Biochemist: The target is an anti-sigma factor antagonist from Bacillota: MYVEMMLINERVIVKMEDRIKKRGNQLIVYVPKELDHHFAEQITPQVDKELDKGLIKQLVFDFSETGFMDSSGIGMIMGRKRILSYSKGTVAAIHVNDRVLKIMQLSGIYKHIEISQEPVWNYRVR

The starting design is a 79-residue minibinder: QSELAEAFREYSPETLRAMAAAAIELFAEVRDPRLKRVIAEMVRAIREADPGYFDYEELIRRRLGGSPDAERMLRLIRQ

Computed backbone of the complex, before any changes:
Amino acid sequence: MYVEMMLINERVIVKMEDRIKKRGNQLIVYVPKELDHHFAEQITPQVDKELDKGLIKQLVFDFSETGFMDSSGIGMIMGRKRILSYSKGTVAAIHVNDRVLKIMQLSGIYKHIEISQEPVWNYRVR
Amino acid sequence: QSELAEAFREYSPETLRAMAAAAIELFAEVRDPRLKRVIAEMVRAIREADPGYFDYEELIRRRLGGSPDAERMLRLIRQ
């Protein structure tokens, strides 16, 4: 039991590390199927660590896999926008579907971040 | 205080109240219980962010009446 709990935690940590990618001054977060409080709590320290270095100019949330987001997710994104605004950095949400867009519109978050609904195109793999 | 309420403090009380009114109307329109919960949590965060003594529970009653949606939203707000 105790060992199994530790192994589960290690798997979660590894999965969260696969969710962040740094490309120059851009930090990309790959959001899972649901952006909930569990993901927000796990990913936020890792994002903030990179933002604290002062080198990130754009934080990108990739919603390609995402079909739902709760209030914790909204708060996390808006909180990171506040942090980046001090250094004139920006936040973007890409590959946002209609359901997640509806949630973003309700919160007013669209006034503060870039939102793109460009779909993931599979026709390029022909 | 939640990060969402902190973010909402950047909005004027007039804007917060308009956002809450719109969210309350949408609460009755959506069918998905998970989305209803998100909407209620946003109104709760709006209330936390509003520095004034605005009665958001009365706003819910005015917009939703005595419907089951009104009772459900009030319960969620009071948590």

How does it sit?

Structural biologist: Its first helix lies across target Ile74, Gly75 and Met78, with salt bridges to Arg80 and Arg82. Its second touches target Leu106, and its third covers target Phe68, Ser71, Ile103 and Leu106. All structures and binding outcomes here are computed, not measured at the bench.

Biochemist: Judge p.Met42Ile: does binding drop?

Structural biologist: No, it is predicted to climb. In helix 3, isoleucine keeps methionine's contacts with target Leu106 and Ser107 and adds Ile74. Its compact, branched shape probably suits this greasy patch. This candidate becomes the parent for further changes.

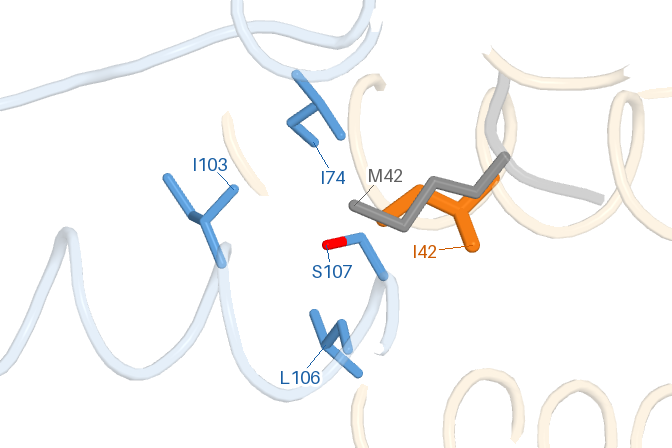
The p.Met42Ile change, old side chain gray and new orange, with target Ile74, Ile103, Leu106 and Ser107 in blue. These views use one predicted model apiece and draw its polar contacts as dashes; the text follows the consensus of the predictions, so the two can differ.

Biochemist: Does p.Tyr11Trp impair binding?

Structural biologist: No, it improves predicted binding and is kept. This loop residue gives up its hydrogen bond to target His112 but still rests against it, and now also against Met78 and Gly108. The broader ring seems to outweigh the loss of tyrosine's hydrogen bonding.

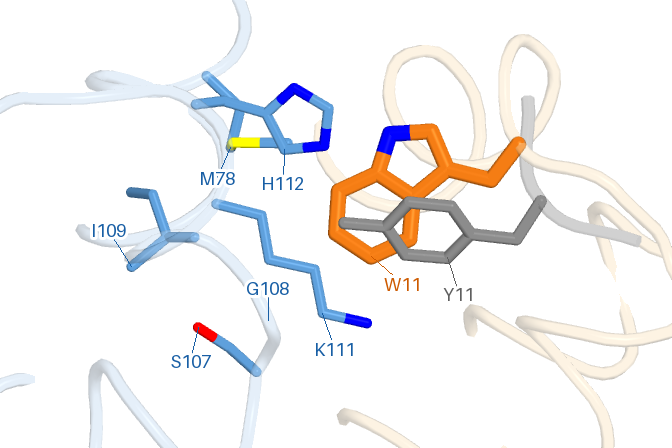
The p.Tyr11Trp change, with target Met78, Gly108 and His112.

Biochemist: Does p.Phe8His + p.Val38Pro reduce the binder's hold?

Structural biologist: Yes, the modelled hold is greatly reduced, so the parent stays. Binder Phe8 grazes target Ser107, and binder Val38 meets target Phe68 and Asp70, but neither replacement can be placed reliably. Proline may disrupt helix 3, though the two effects cannot be separated.

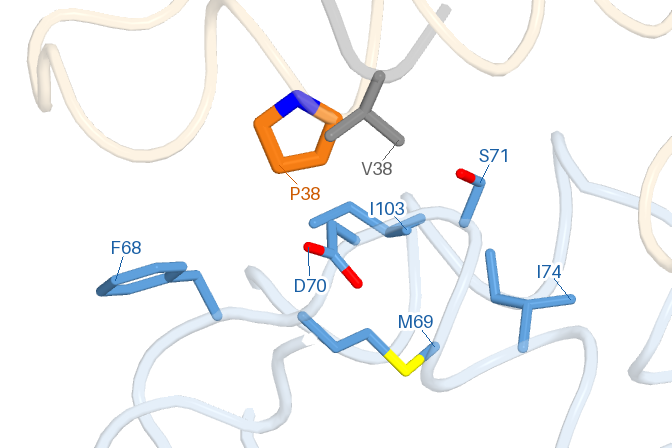
The p.Val38Pro change, with target Phe68 and Asp70.

Biochemist: In what direction, if any, would p.Trp11Phe move binding?

Structural biologist: Downward, by prediction. Phenylalanine keeps target His112 but loses Met78 and Gly108, apparently being too small to span them. Tryptophan stays.

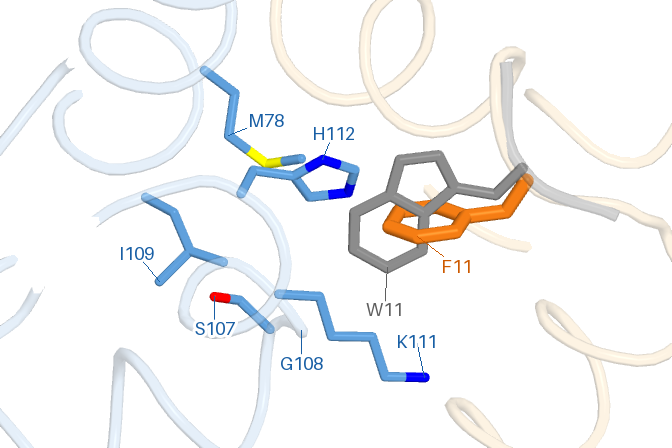
The p.Trp11Phe change, with target Met78, Gly108 and His112.

Biochemist: Judge p.Leu4Ile: does binding drop?

Structural biologist: Yes, predicted binding drops steeply. This helix 1 residue loses target Gly75, binder Glu3 loses its salt bridge to target Arg80, and binder Trp11 leaves target Met78 and Gly108. Branching near the backbone may shift the whole helix.

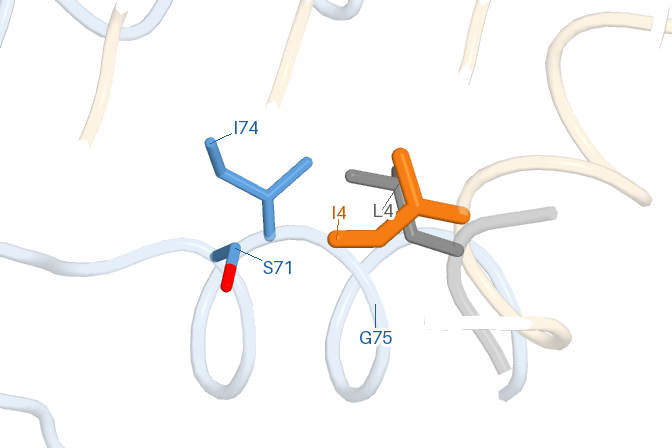
The p.Leu4Ile change, with target Ser71, Ile74 and Gly75.

Biochemist: Does p.Met19Asp + p.Arg34Tyr impair binding?

Structural biologist: Yes, computed binding is badly impaired. In helix 2, residue 19 trades contact with target Ser107 for a brush with Lys111. In helix 3, tyrosine keeps target Phe68 but loses arginine's salt bridge to target Glu34. Either loss could matter.

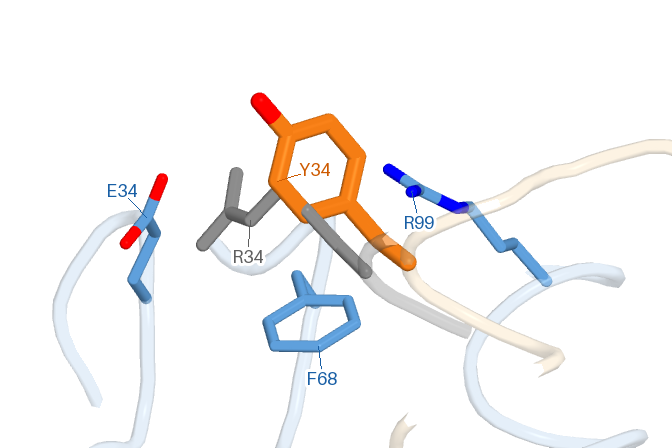
The p.Arg34Tyr change, with target Glu34, Phe68 and Arg99.

Biochemist: Does p.Glu6Tyr loosen the hold?

Structural biologist: No, the predicted hold is about the same. Tyrosine in helix 1 leans on target Arg82, which glutamate only skims, while binder Leu4 loses target Ser71. These may offset each other, and the change is not kept.

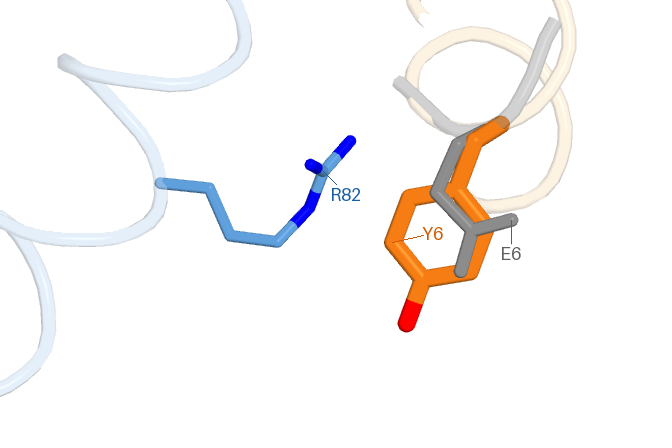
The p.Glu6Tyr change, with target Arg82.

Biochemist: Which way, if any, would p.Glu3Val move binding?

Structural biologist: Sharply downward in the prediction. Binder Glu3 lies against target Gly75 and pairs with Arg80. Valine hardly reaches the former and has no charge for the latter, suggesting that the salt bridge anchors the start of helix 1.

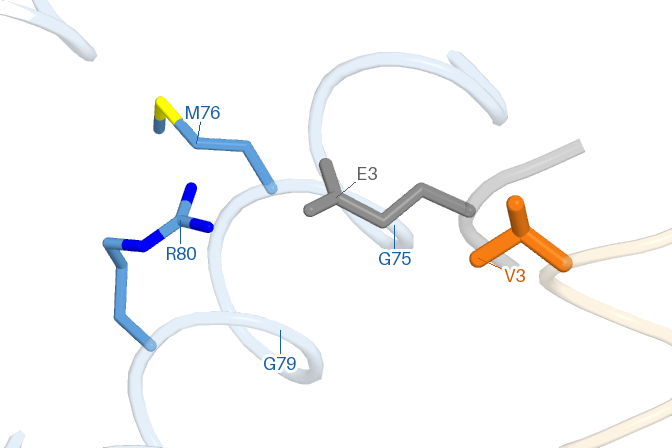
The p.Glu3Val change, with target Gly75 and Arg80.

Biochemist: Judge p.Glu10Asp + p.Leu35Phe: does binding drop?

Structural biologist: Yes, it is predicted to fall a long way. The shorter acid exchanges its salt bridge to target Arg82 for a backbone hydrogen bond with Lys111. Phenylalanine in helix 3 keeps target Ile103 and adds Arg99. Binder Glu3 and Leu4 also lose contacts, so helix 1 seems displaced, but neither change can be blamed alone.

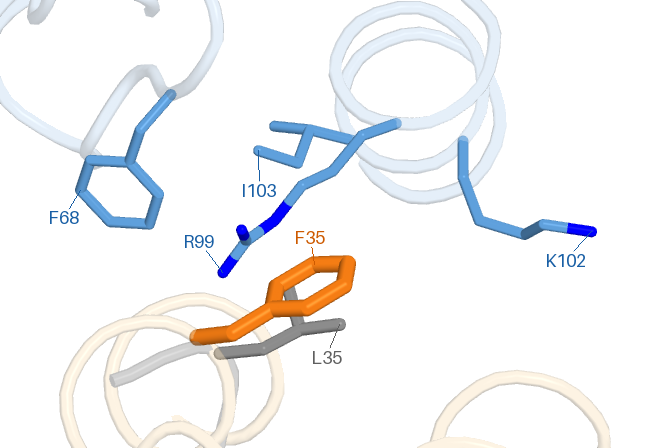
The p.Leu35Phe change, with target Arg99 and Ile103.

Biochemist: Does p.Ile39Thr impair binding?

Structural biologist: No, modelled binding is essentially intact. Either side chain reaches target Leu106 from helix 3, and binder Ala23 now touches it too. Threonine's similar branching may suffice, but the parent is unchanged.

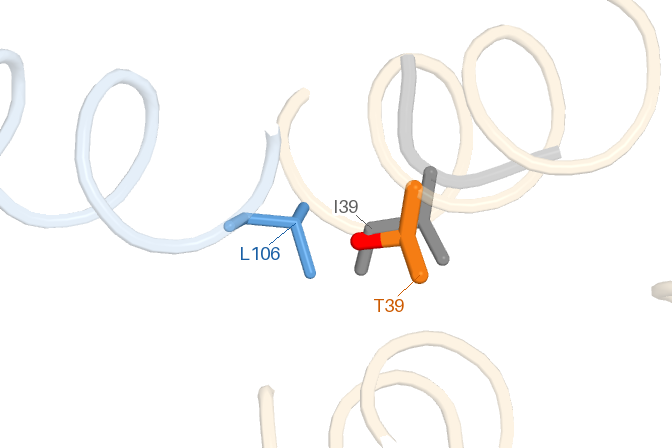
The p.Ile39Thr change, with target Leu106.

Biochemist: Does p.Trp11Phe + p.Leu35Ile weaken the hold?

Structural biologist: Yes, a weaker hold is expected. Phenylalanine again loses target Met78 and Gly108, while residue 35 leaves target Ile103 and makes only glancing contacts. The ring change is unfavorable by itself, so isoleucine's share is unclear.

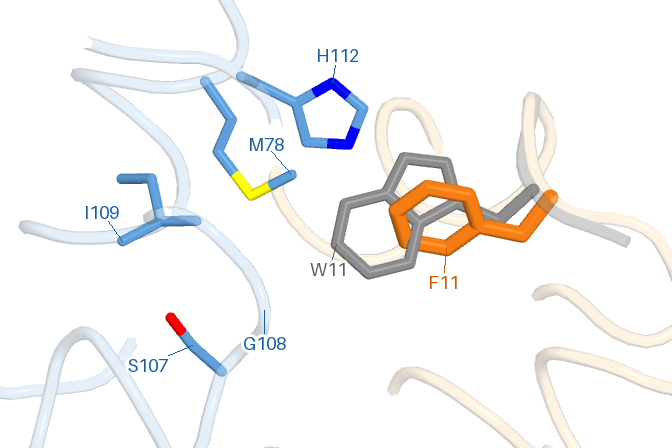
The p.Trp11Phe change, with target Met78, Gly108 and His112.

Biochemist: In what direction, if any, would p.Glu41Thr move binding?

Structural biologist: Far downward, as computed. Threonine in helix 3 still touches target Ser71 but loses glutamate's hydrogen bond to it, probably for lack of reach. Binder Glu10 also loses its salt bridge to target Arg82.

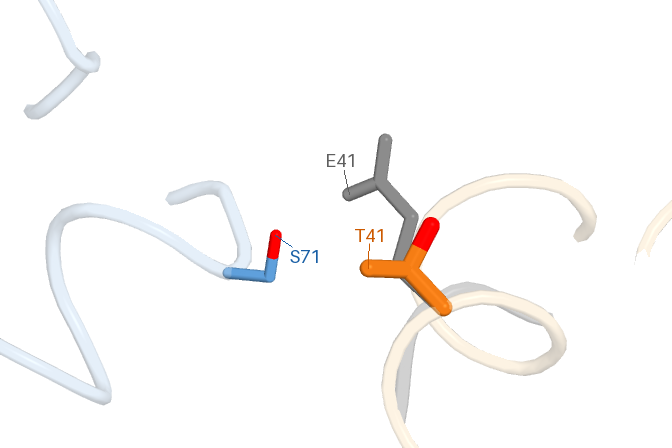
The p.Glu41Thr change, with target Ser71.

Biochemist: Judge p.Leu26Glu: does binding drop?

Structural biologist: No, predicted binding climbs. Leucine in helix 2 touches target Lys102 and Leu106. Glutamate keeps the Leu106 contact and forms a salt bridge with the lysine, which plausibly explains the gain. This candidate is the new parent.

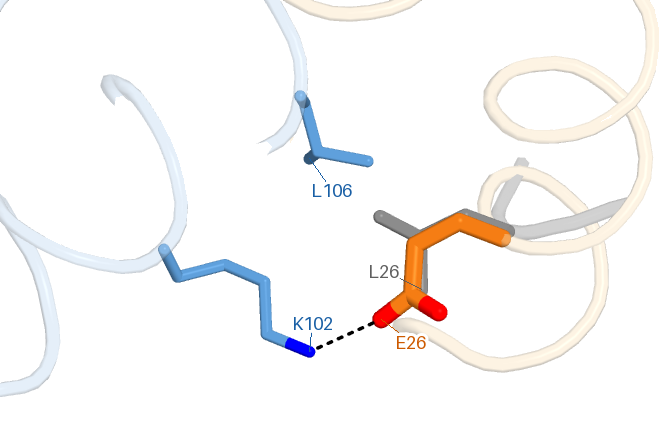
The p.Leu26Glu change, with target Lys102 and Leu106.

Biochemist: Does p.Glu6Arg + p.Phe8Tyr impair binding?

Structural biologist: No, modelled binding improves, and both are carried forward. Binder Tyr8 hydrogen-bonds to the backbone of target Ser107, which phenylalanine only grazes. Residue 6 goes from skimming target Arg82 to having no stable partner, and binder Glu41 gains a hydrogen bond to the backbone of target Ser71. The new hydroxyl is a tempting explanation, but no candidate isolates it.

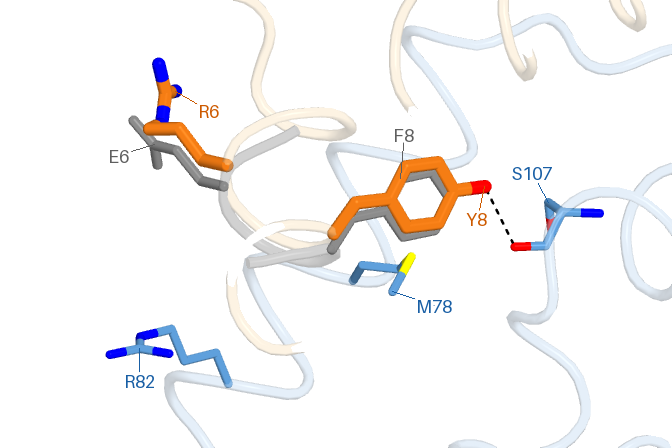
The p.Glu6Arg + p.Phe8Tyr changes, with target Met78, Arg82 and Ser107.

Biochemist: Does p.Ala22Arg reduce the hold?

Structural biologist: No, the predicted hold is virtually unaffected. Both side chains scarcely meet target Leu106, so this helix 2 position seems peripheral. Alanine stays.

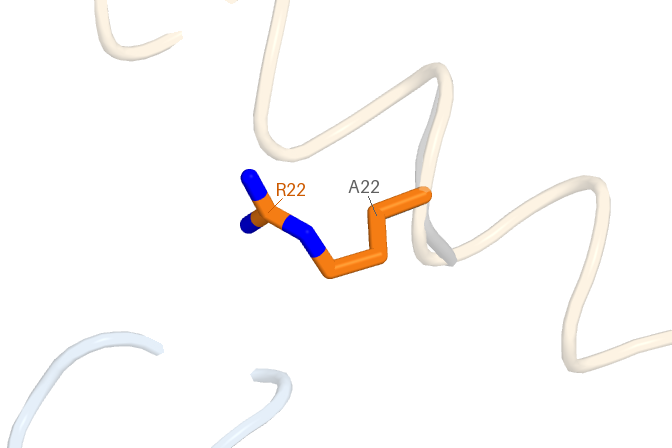
The p.Ala22Arg change, with no target residue near enough to draw.

Biochemist: Which way, if any, would p.Ile42Gln move binding?

Structural biologist: Steeply downward, by prediction. Glutamine keeps target Leu106 and Ser107 but loses Ile74, and binder Glu41 loses its bond to the backbone of target Ser71. Methionine also lacks the Ile74 contact, but a polar amide in this greasy patch probably carries an extra cost.

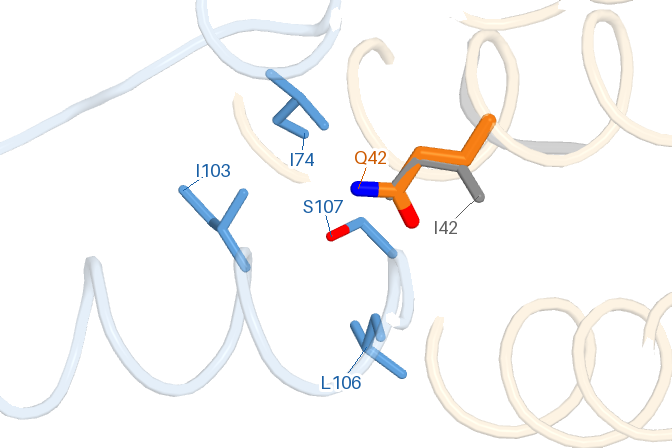
The p.Ile42Gln change, with target Ile74, Leu106 and Ser107.

Biochemist: Which design comes out best?

Structural biologist: The one carrying p.Glu6Arg + p.Phe8Tyr + p.Tyr11Trp + p.Leu26Glu + p.Met42Ile. It is predicted to bind far better than the start, with a confidently modelled interface: QSELARAYREWSPETLRAMAAAAIEEFAEVRDPRLKRVIAEIVRAIREADPGYFDYEELIRRRLGGSPDAERMLRLIRQ

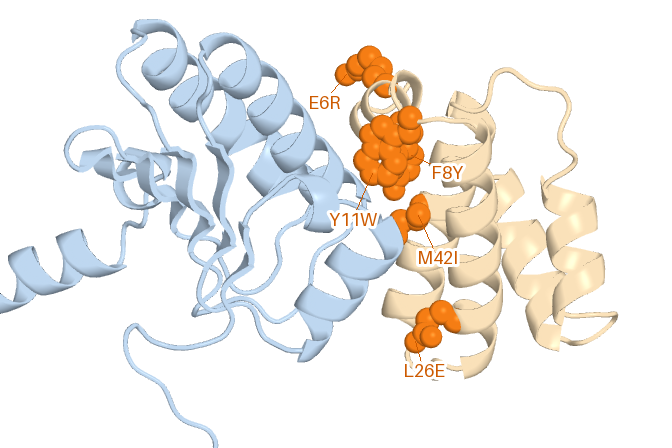
The final complex, target pale blue and binder pale orange, with side chains that differ from the start as orange spheres.

Biochemist: So what does this target want from a binder?

Structural biologist: The predictions favor a closely fitted hydrophobic center: binder Leu4 and Ile42 against target Ile74, and the broad ring of binder Trp11 across target Met78, Gly108 and His112. Around it they favor glutamates at binder positions 3, 26 and 41, facing target Arg80, Lys102 and Ser71 respectively. Binder Tyr8, Glu10, Met19, Arg34, Leu35 and Val38 also line the favored interface, though their evidence comes from paired changes. Binder positions 6, 22 and 39 tolerate the replacements tried.

The predictions argue against a smaller ring at binder position 11, isoleucine at 4, a polar side chain at 42, short uncharged residues at 3 or 41, and probably proline within helix 3.